Biochemist: The target is a juvenile hormone-binding protein-like protein from the moth genus Spodoptera, and the binder is a 93-residue minibinder. These are the two starting sequences.

Target: MAVYRSLLVLAFAGCVLSEFGAPFEPCDKDDVKCISTAFQSFFEKTFNGVPNLDIKAIDPLIIPELTYEVDPDMGLLFEFKNVNVTGLKNQQILDFHMDTDKKTIVFKMKAELYIMGDVKISLTKHNKVFNGVYSASYTARGNTQYGYALVQKGNVVHIQIGPEVHSCEISEEPIITLDQSLQNVIDHDVDARALKPSFDTKKVTLRKNTLCRIEETAYTTVVHNIRSVMKAFPCRACFKNICE

Starting binder: MKLEFDVDFDFEKLKKYFEERPEDYEEPTPIEYENGENILEFYFFITEDGKMYAVKKENGKIVFLSSEDDDYEVDDDELDLILEIVDSVADKK

Predicted structure:
């Protein structure tokens, strides 16, 4: 009974590995191209989620709610609901560095993102609220860093990934669209019109900050998935030379 | 998951806190990361029981990050440890 169940588990594990683009060679920690290909294959295979491995969907990725103070001085507050983020399946890993002395990993990514969701725009100093649909297209560049530990599980070593620090940058001006009804209400509101000159002097920065907050929120799921796959598979499945 | 405490802190005090307690933590590491206009500084550490944390300054607050899900409930011993760190590194005025 135990031998039969053990053989069955090994057979299913092999099938799961094959589904994720196996067989693949483990990467040398300094081989950025190998690592980038492995990341991109992982995202392509798992973008819809793999619940059995605690891997969550990333394309589309749903942010149920997110509150962000766009500009506290103007009293501008956005409350997003059901934000649909697409594009993370096809993100590119541009750089990767593992420091085996400090036990740290940093990697850089680029993604072409489209987001769409419900927004409540509040002018908090005027007690006014506007509701509608917010959408945007933009290119995000991110830098993700975390610590790691090599953890022995029986005879097998795994990589345990610590909590991440992630930053976002948007170099190109994003394309942002409010639905026509929402835009029309804002354009004709006396308090919103009074704030428009101040908003217009900052709007590129404020929009980039808002879209980076959305990207940063979404990217916690991407790192969660990386953590889940590293927990599920041996260190030697990923790297040639750091698993001792 | 994320825990925030509304206090300023001195990163040198955080470094000193860990340097004085090598038996209590595995591989405490100061990490410095630059993004845009600001240097992002945080300390990565592992507790004796294997829990992994990052601690950083964000918007004038001390912020603790863990890899646990957002609905994870921090137990009393965990919280006592976090509060000890906060008390040790907060700017005293």
């Amino acid at each position: 009974m135990a031998v039969y169940r053990s053989l069955l588990v090994l057979a299913f594990a092999g099938c799961v590995l094959s589904e994720f683009g196996a067989p693949f060679e483990p990467c040398d920690k300094d081989d950025v191209k190998c690592i980038s290909t492995a990341f991109q294959s992982f995202f392509e295979k798992t973008f819809n989620g793999v619940p059995n491995l605690d891997i969550k969907a990333i394309d589309p990725l749903i942010i149920p709610e997110l509150t962000y103070e766009v500009d506290p001085d103007m009293g501008l507050l956005f409350e997003f609901k059901n934000v649909n983020v697409t594009g993370l399946k096809n993100q590119q890993i541009l750089d990767f560095h593992m420091d085996t002395d400090k036990k740290t990993i940093v990697f850089k990514m680029k993604a072409e993102l489209y987001i769409m969701g419900d927004v409540k725009i509040s002018l908090t100093k005027h007690n006014k609220v506007f509701n509608g649909v917010y959408s945007a297209s933009y290119t995000a560049r991110g830098n993700t860093q975390y610590g790691y530990a090599l953890v022995q599980k029986g005879n097998v070593v795994h990589i345990q990934i610590g909590p991440e620090v992630h930053s976002c940058e948007i170099s190109e001006e994003p394309i942002i669209t409010l639905d026509q009804s929402l835009q029309n209400v804002i354009d004709h509101d006396v308090d919103a019109r009074a704030l428009k000159p101040s908003f217009d002097t900052k709007k590129v920065t404020l929009r980039k900050n808002t879209l980076c907050r959305i990207e940063e929120t979404a990217y916690t799921t991407v790192v969660h998935n990386i953590r889940s796959v590293m927990k599920a598979f041996p260190c030697r499945a990923c790297f040639k030379n750091i698993c001792e | 998951m994320k825990l925030e405490f509304d206090v300023d802190f001195d990163f040198e005090k955080l470094k000193k806190y860990f340097e004085e307690r090598p038996e209590d933590y595995e591989e405490p590491t100061p990490i410095e990361y630059e993004n845009g206009e600001n240097i992002l500084e945080f300390y990565f550490f592992i507790t004796e029981d294997g829990k992994m944390y990052a601690v950083k300054k964000e918007n004038g607050k001390i912020v603790f990050l863990s890899s646990e899900d957002d609905d994870y409930e921090v137990d009393d011993d965990e919280l006592d440890l976090i509060l000890e760190i906060v008390d040790s590194v907060a700017d005293k005025k």

How does the starting design sit?

Structural biologist: Mostly through its β-strands, against strands and a loop of the target. In binder strand 2, T29 lies on the target's K102, I31 on T104 and Q145, and N35 on S167. In strand 3, F42 covers the target's Q145 and V165, while F44 rests on G147. In strand 4, M52 reaches the target's Y148, Q160, I161 and G162. Binder L65 meets P163, and S67 meets R227. So the target offers lysines at one edge, a mixed polar and greasy middle, and a proline and an arginine at the other edge. All of this, poses and outcomes alike, comes from a structure prediction model's interface score; nothing has been tested at the bench.

Biochemist: The first step combines Y33F and F42V on the neighbouring strands 2 and 3 with S67A in a loop. What happens?

Structural biologist: There is a predicted gain, so all three changes enter the template. Y33 only grazes the target's Q145 and S167, whereas F33 settles against N143, V165 and S167. V42 keeps V165 but gives up Q145, which F44 now covers along with Y146. A67 stays on R227. Losing the tyrosine's hydroxyl may suit the greasy contact with V165, but the three changes came together and none can be credited alone.

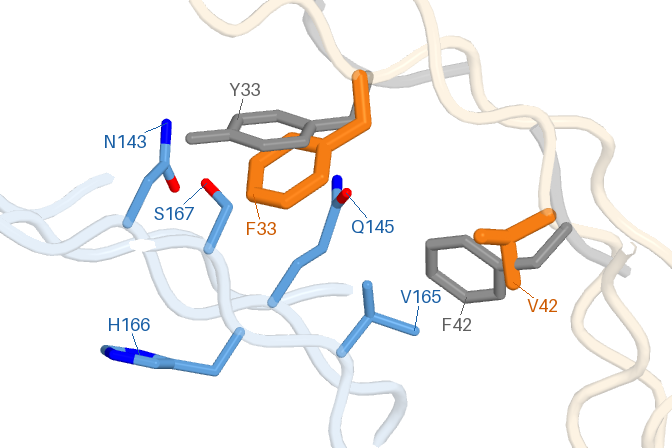
Close-up of Y33F and F42V, with the old side chains in gray, the new ones in orange and target residues N143, Q145, V165, H166 and S167 in blue. In every panel, a dashed line is a polar contact in that particular model; the text counts only contacts that most of the models share.

Biochemist: Next is Y53I, a single change in binder strand 4. Does a smaller, greasy side chain do the job there?

Structural biologist: The model expects a large loss of binding, and the template keeps Y53. That tyrosine makes only slight contact with the target's P163, yet with I53 the model cannot place the binder with confidence, so its new contacts are unknown. One inference is that the aromatic ring matters beside the proline, though so light a touch hardly explains so large a drop.

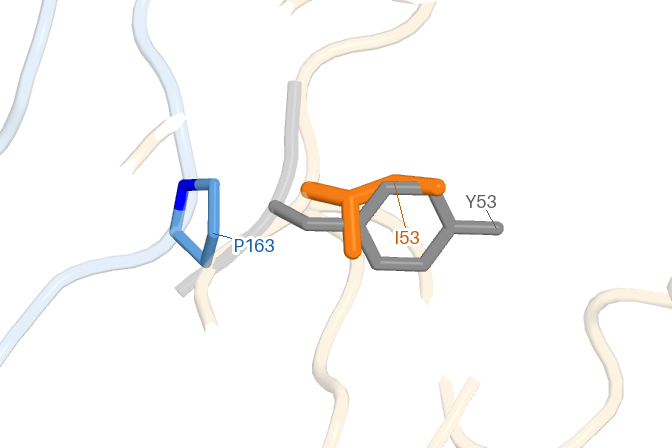
Close-up of Y53I near target residue P163.

Biochemist: L65Y, in strand 5, puts an aromatic ring close to that same proline. How does it fare?

Structural biologist: It is less likely to bind, by the model, so L65 stays. The leucine rests on the target's P163; the tyrosine version has no reliable placement. Tyrosine is bulkier and carries a polar hydroxyl, which may fit less well where a compact greasy side chain already sits.

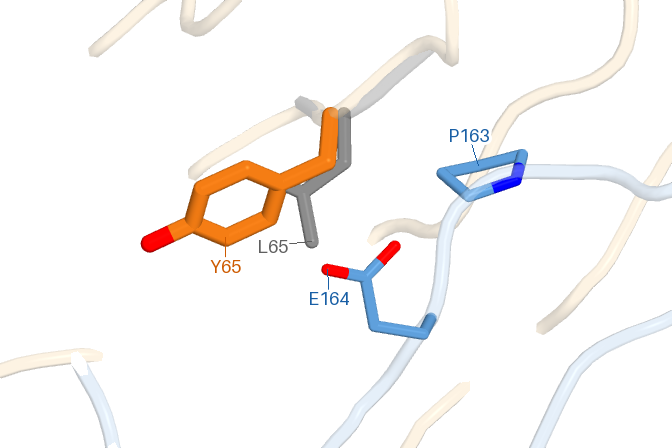
Close-up of L65Y, with target residues P163 and E164.

Biochemist: The following step is I31E + Y53W + A67E. It brings two acids, one of them at the position facing the target's arginine.

Structural biologist: Together they are predicted to diminish binding, and the template is unchanged. Before the step, I31 covers the target's T104 and Q145, Y53 brushes P163, and A67 lies on R227. Afterwards the pose is too uncertain to say whether E67 ever pairs with R227. Burying a charge at position 31 could be costly, but the step doesn't separate the three changes.

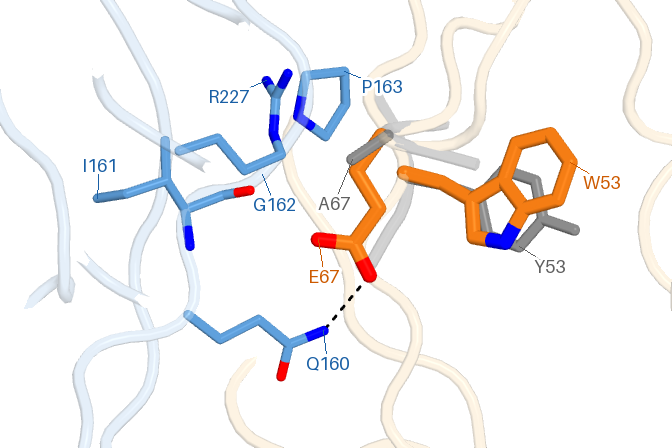
Close-up of Y53W and A67E, with target residues Q160, I161, G162, P163 and R227.

Biochemist: Now four changes at once: G50R + M52A + Y53F in strand 4, and L65S in strand 5.

Structural biologist: A large predicted loss, and none is kept. M52 spans the target's G147, Y148, Q160 and G162, and L65 covers P163; G50 and Y53 touch only lightly. The new version gets no trustworthy pose. Alanine and serine are much smaller than methionine and leucine, so lost greasy surface is a likely contributor, although R50 or F53 could also be to blame.

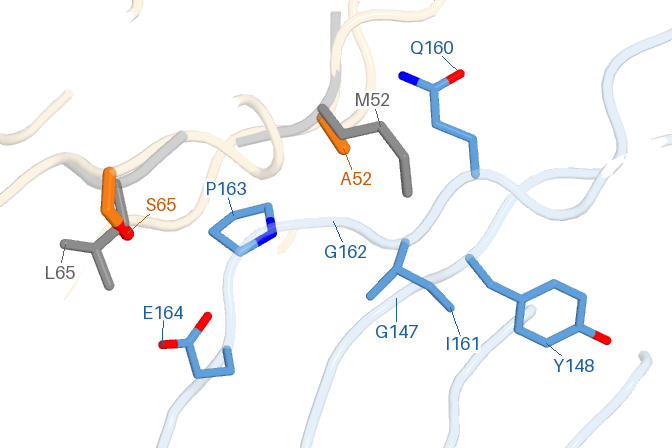
Close-up of M52A and L65S, the variant laid onto the earlier design's pose, with target residues G147, Y148, Q160, I161, G162, P163 and E164.

Biochemist: Then E27F + N38H + V42F + A67S. Two of these restore side chains from the starting design.

Structural biologist: Binding is predicted to weaken, so the template holds. V42 sits on the target's V165 and A67 on R227, E27 barely meets D101, and N38 has no lasting contact. The model is unsure how the changed binder docks. Swapping an acid for a greasy ring at position 27, near the target's lysines, may hurt, but the blame can't be divided among four changes.

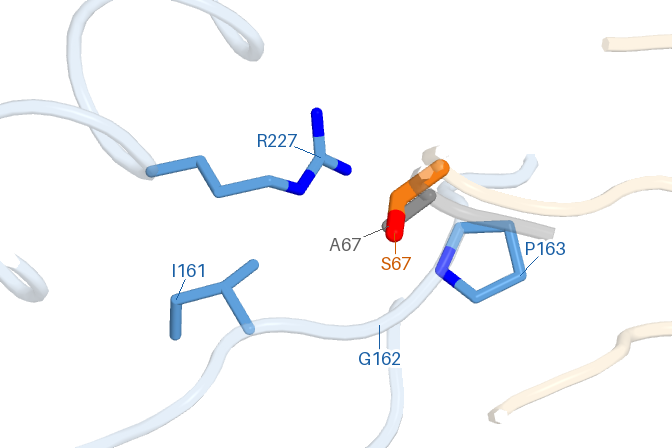
Close-up of A67S, with target residues I161, G162, P163 and R227.

Biochemist: What about A54R alone, next to Y53 in strand 4?

Structural biologist: That is a predicted loss too, and A54 remains. The alanine only skims the target's P163, and the arginine variant has no dependable pose. A long, charged side chain may simply be too much for a spot filled by a small one.

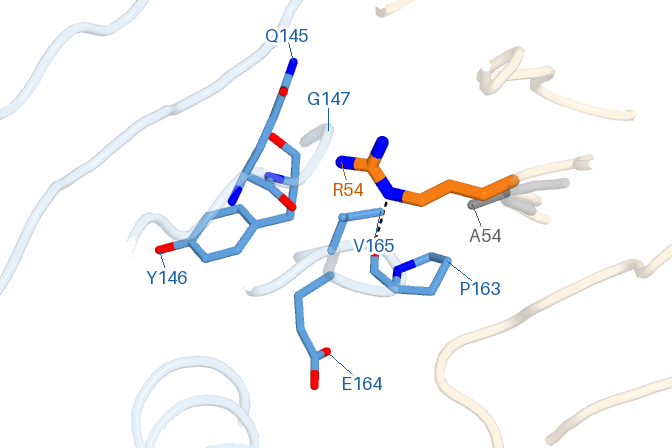
Close-up of A54R, with target residues Q145, Y146, G147, P163, E164 and V165.

Biochemist: I31T returns to the middle of strand 2, trading a greasy side chain for a smaller, more polar one.

Structural biologist: It is predicted to boost binding by a wide margin, and T31 joins the template. The binder shifts. I31 lay on the target's T104 and Q145; T31 lies on K102 instead. F33 turns from N143 to T104 and Y146, and P28 picks up K103, while T29 lets go of K102 and F44 of Q145. The smaller side chain may allow this resettling, which seems to matter more than any single contact.

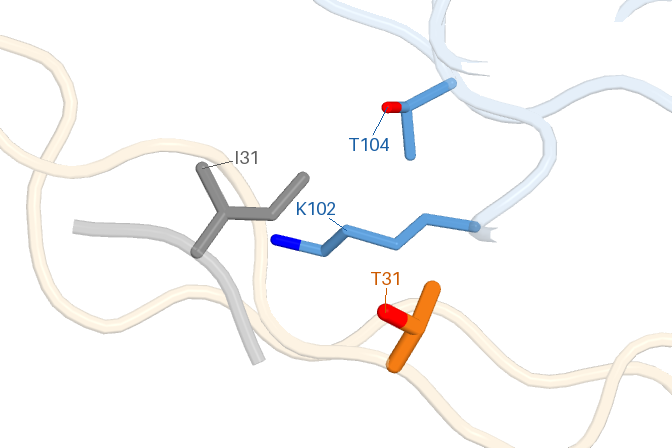
Close-up of I31T, the old binder laid onto the new pose, with target residues K102 and T104.

Biochemist: With T31 in place, consider E27Q by itself. It removes a charge but keeps the size.

Structural biologist: The model predicts a loss, so E27 stays for now. That is surprising, because E27 has no steady contact, while Q27 lies on the target's K103 and its side chain hydrogen-bonds to the backbone of Y148. But the binder shifts again: P28 leaves K103, and F33 leaves T104 and Y146 for N143. The likeliest reading is that the new contacts don't repay what F33 gives up.

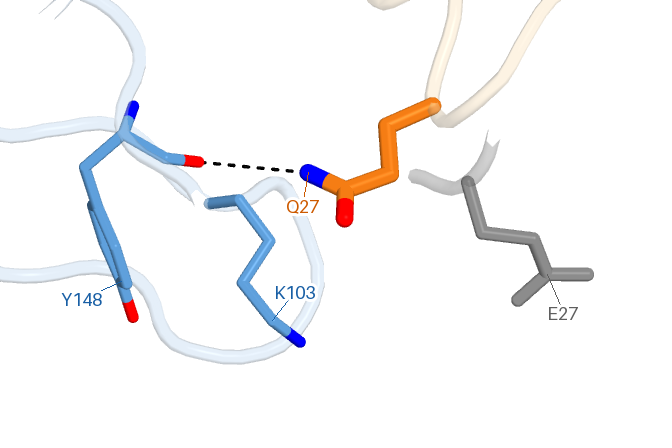
Close-up of E27Q, with target residues K103 and Y148.

Biochemist: D91E is near the far end of the chain, and keeps the negative charge.

Structural biologist: The prediction is essentially level, so the change isn't carried forward. Neither side chain has a steady contact with the target, and the charge is the same, so little difference is expected.

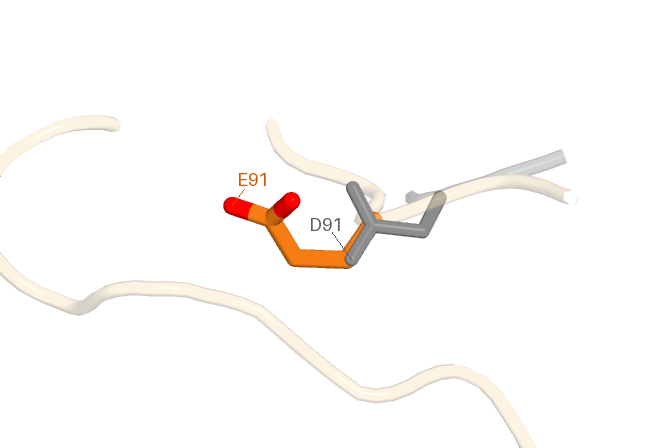
Close-up of D91E, with no target residue close enough to be drawn.

Biochemist: E41Q, in strand 3, also lies away from the target. Is it just as neutral?

Structural biologist: No, it brings a large predicted loss, and E41 is retained. Neither E41 nor Q41 touches the target steadily, yet the pose moves: T29 regains K102 and T31 gains Q145, but F33 drops T104 and Y146, and P28 drops K103. The contacts don't show why a change at this position should cause that.

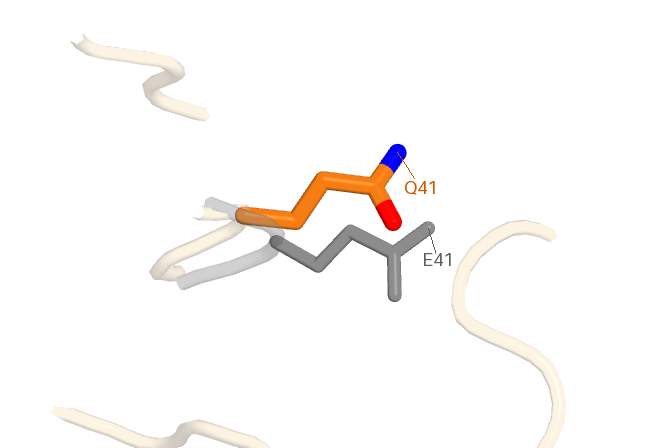
Close-up of E41Q, with no target residue close enough to be drawn.

Biochemist: The next step brings E27Q back in company: E27Q + T31V + F44L + S88A. The last is in helix 2.

Structural biologist: This time there is a predicted gain, and all four changes enter the template. Q27 lies on the target's K103 and A149 and again bonds to the backbone of Y148. V31 stays on K102, joined by T29. L44 touches T104 and G147 only lightly, where F44 sat firmly on G147, and A88 meets nothing. In the shifted pose, the binder's E34 forms a salt bridge with K108 and a hydrogen bond to N143. Those opposite charges plausibly help, and F33 keeps T104 and Y146 here, unlike with E27Q alone. Still, the gain belongs to the group.

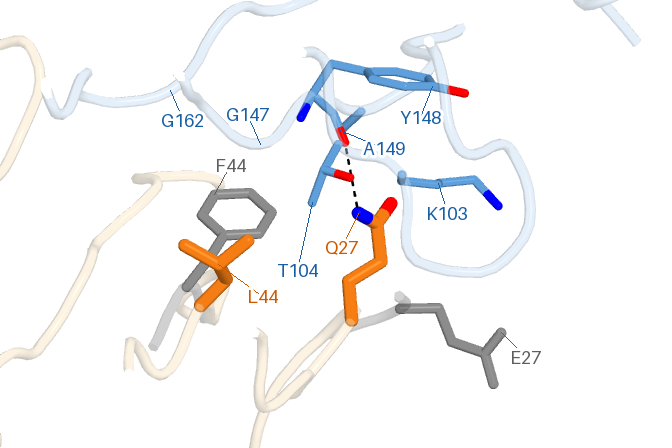
Close-up of E27Q and F44L, with target residues K103, T104, G147, Y148, A149 and G162.

Biochemist: L44H tests that lightly placed leucine with a polar ring.

Structural biologist: A large loss is predicted, and L44 stays. H44 actually touches more, lying on the target's Y146 and G147. Meanwhile V31 swaps K102 for Q145, and F33 loses T104 and Y146. Polar histidine seems a poorer neighbour for this greasy patch, and its own added contacts don't make up for that.

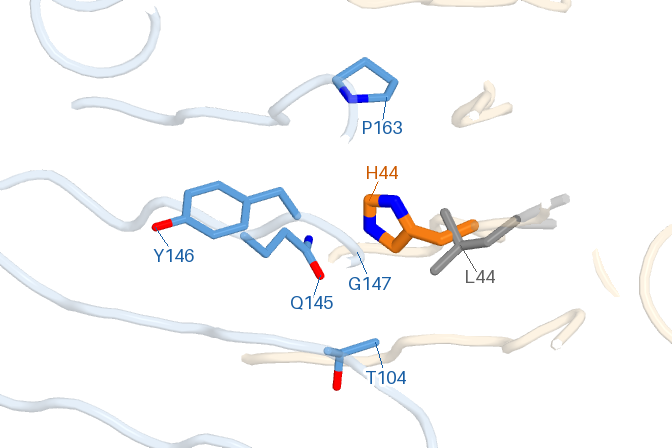
Close-up of L44H, with target residues T104, Q145, Y146, G147 and P163.

Biochemist: F33D then puts an acid in the middle of strand 2.

Structural biologist: It is far less likely to bind, by the model, and F33 is kept. The phenylalanine covers the target's T104, Q145, Y146 and V165; D33 holds none of them. The binder shifts, its E34 loses the salt bridge with K108, and that acid ends up near the target's E169, a like charge. A small charged side chain cannot replace the greasy contact.

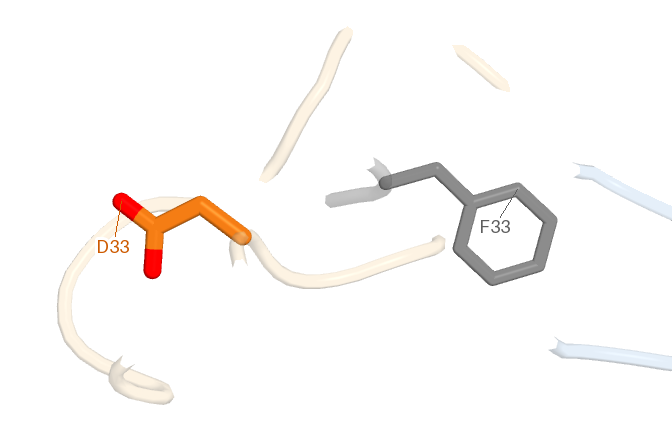
Close-up of F33D, the old binder laid onto the new pose, with no target residue close enough to be drawn.

Biochemist: F33I keeps the position greasy but removes the ring. Is that enough?

Structural biologist: Apparently not: the predicted loss is again large, and F33 remains. I33 still lies on the target's Q145 and V165 but misses T104 and Y146. E34 also loses its hydrogen bond to N143 and its backbone hydrogen bond to Q145. Being greasy isn't sufficient here; the broad aromatic ring probably matters as well.

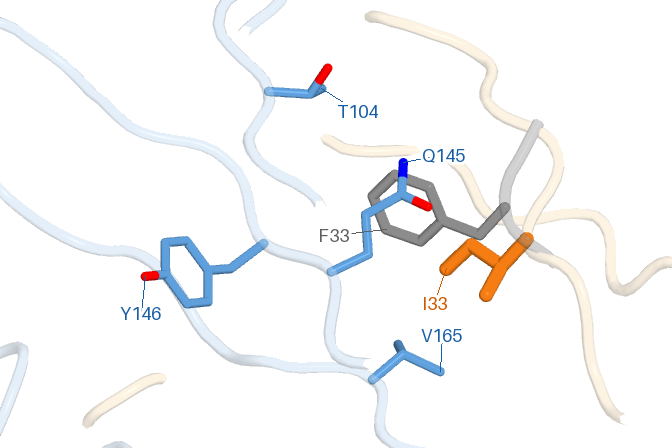
Close-up of F33I, with target residues T104, Q145, Y146 and V165.

Biochemist: And Q27W + I46W + M52V, two large rings plus a trimmed methionine?

Structural biologist: Another large predicted loss, and the template stands. Q27 gives up a place on the target's K103 and A149 and its bond to the backbone of Y148. M52 had covered Y148, A149, Q160 and G162, and I46 only brushed A149. No confident arrangement replaces them. Tryptophan can't mimic glutamine's amide, and valine is shorter than methionine, but the three effects can't be separated.

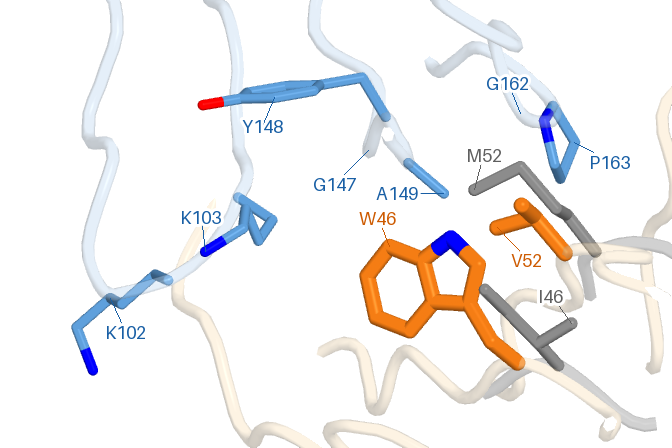
Close-up of I46W and M52V, with target residues K102, K103, G147, Y148, A149, G162 and P163.

Biochemist: Which design is the overall best, then?

Structural biologist: The one that came out of the E27Q + T31V + F44L + S88A step. It also carries Y33F, F42V and S67A, and is predicted to bind far better than the start.

Final binder: MKLEFDVDFDFEKLKKYFEERPEDYEQPTPVEFENGENILEVYLFITEDGKMYAVKKENGKIVFLSAEDDDYEVDDDELDLILEIVDAVADKK

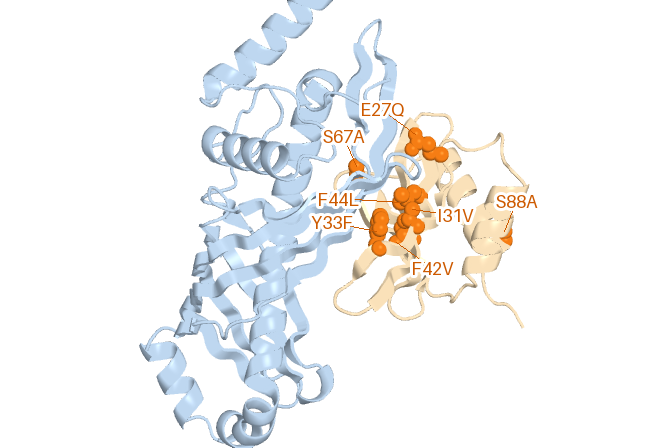
The whole final complex, target in pale blue and binder in pale orange, with the side chains that differ from the start as orange spheres.

Biochemist: What does this target want from a binder?

Structural biologist: The predictions favor an aromatic, non-polar side chain at binder position 33, over the target's T104, Q145, Y146 and V165; this is the clearest lesson, since aspartate and isoleucine each fail there alone. Next to it, E34 suits the target's K108 and N143. At position 31, a small side chain against K102 looks best: threonine beats isoleucine outright, while valine is supported only as part of a group. Glutamine at 27 looks useful in the final setting, but not by itself in the earlier one. Position 44 favors leucine over histidine.

At the other edge, the predictions favor keeping M52 long and greasy across Y148, A149, Q160 and G162, though its replacements were tried only in groups. They also favor L65 on P163, Y53 over isoleucine, and a small A54. A67 sits well on R227, but serine and glutamate there were never tested alone. What to avoid is a charge in the greasy middle, bulk beside P163, and the assumption that a residue without contacts is free to change: E41Q argues against that. Nor does an added contact guarantee a gain, as E27Q alone and L44H both show.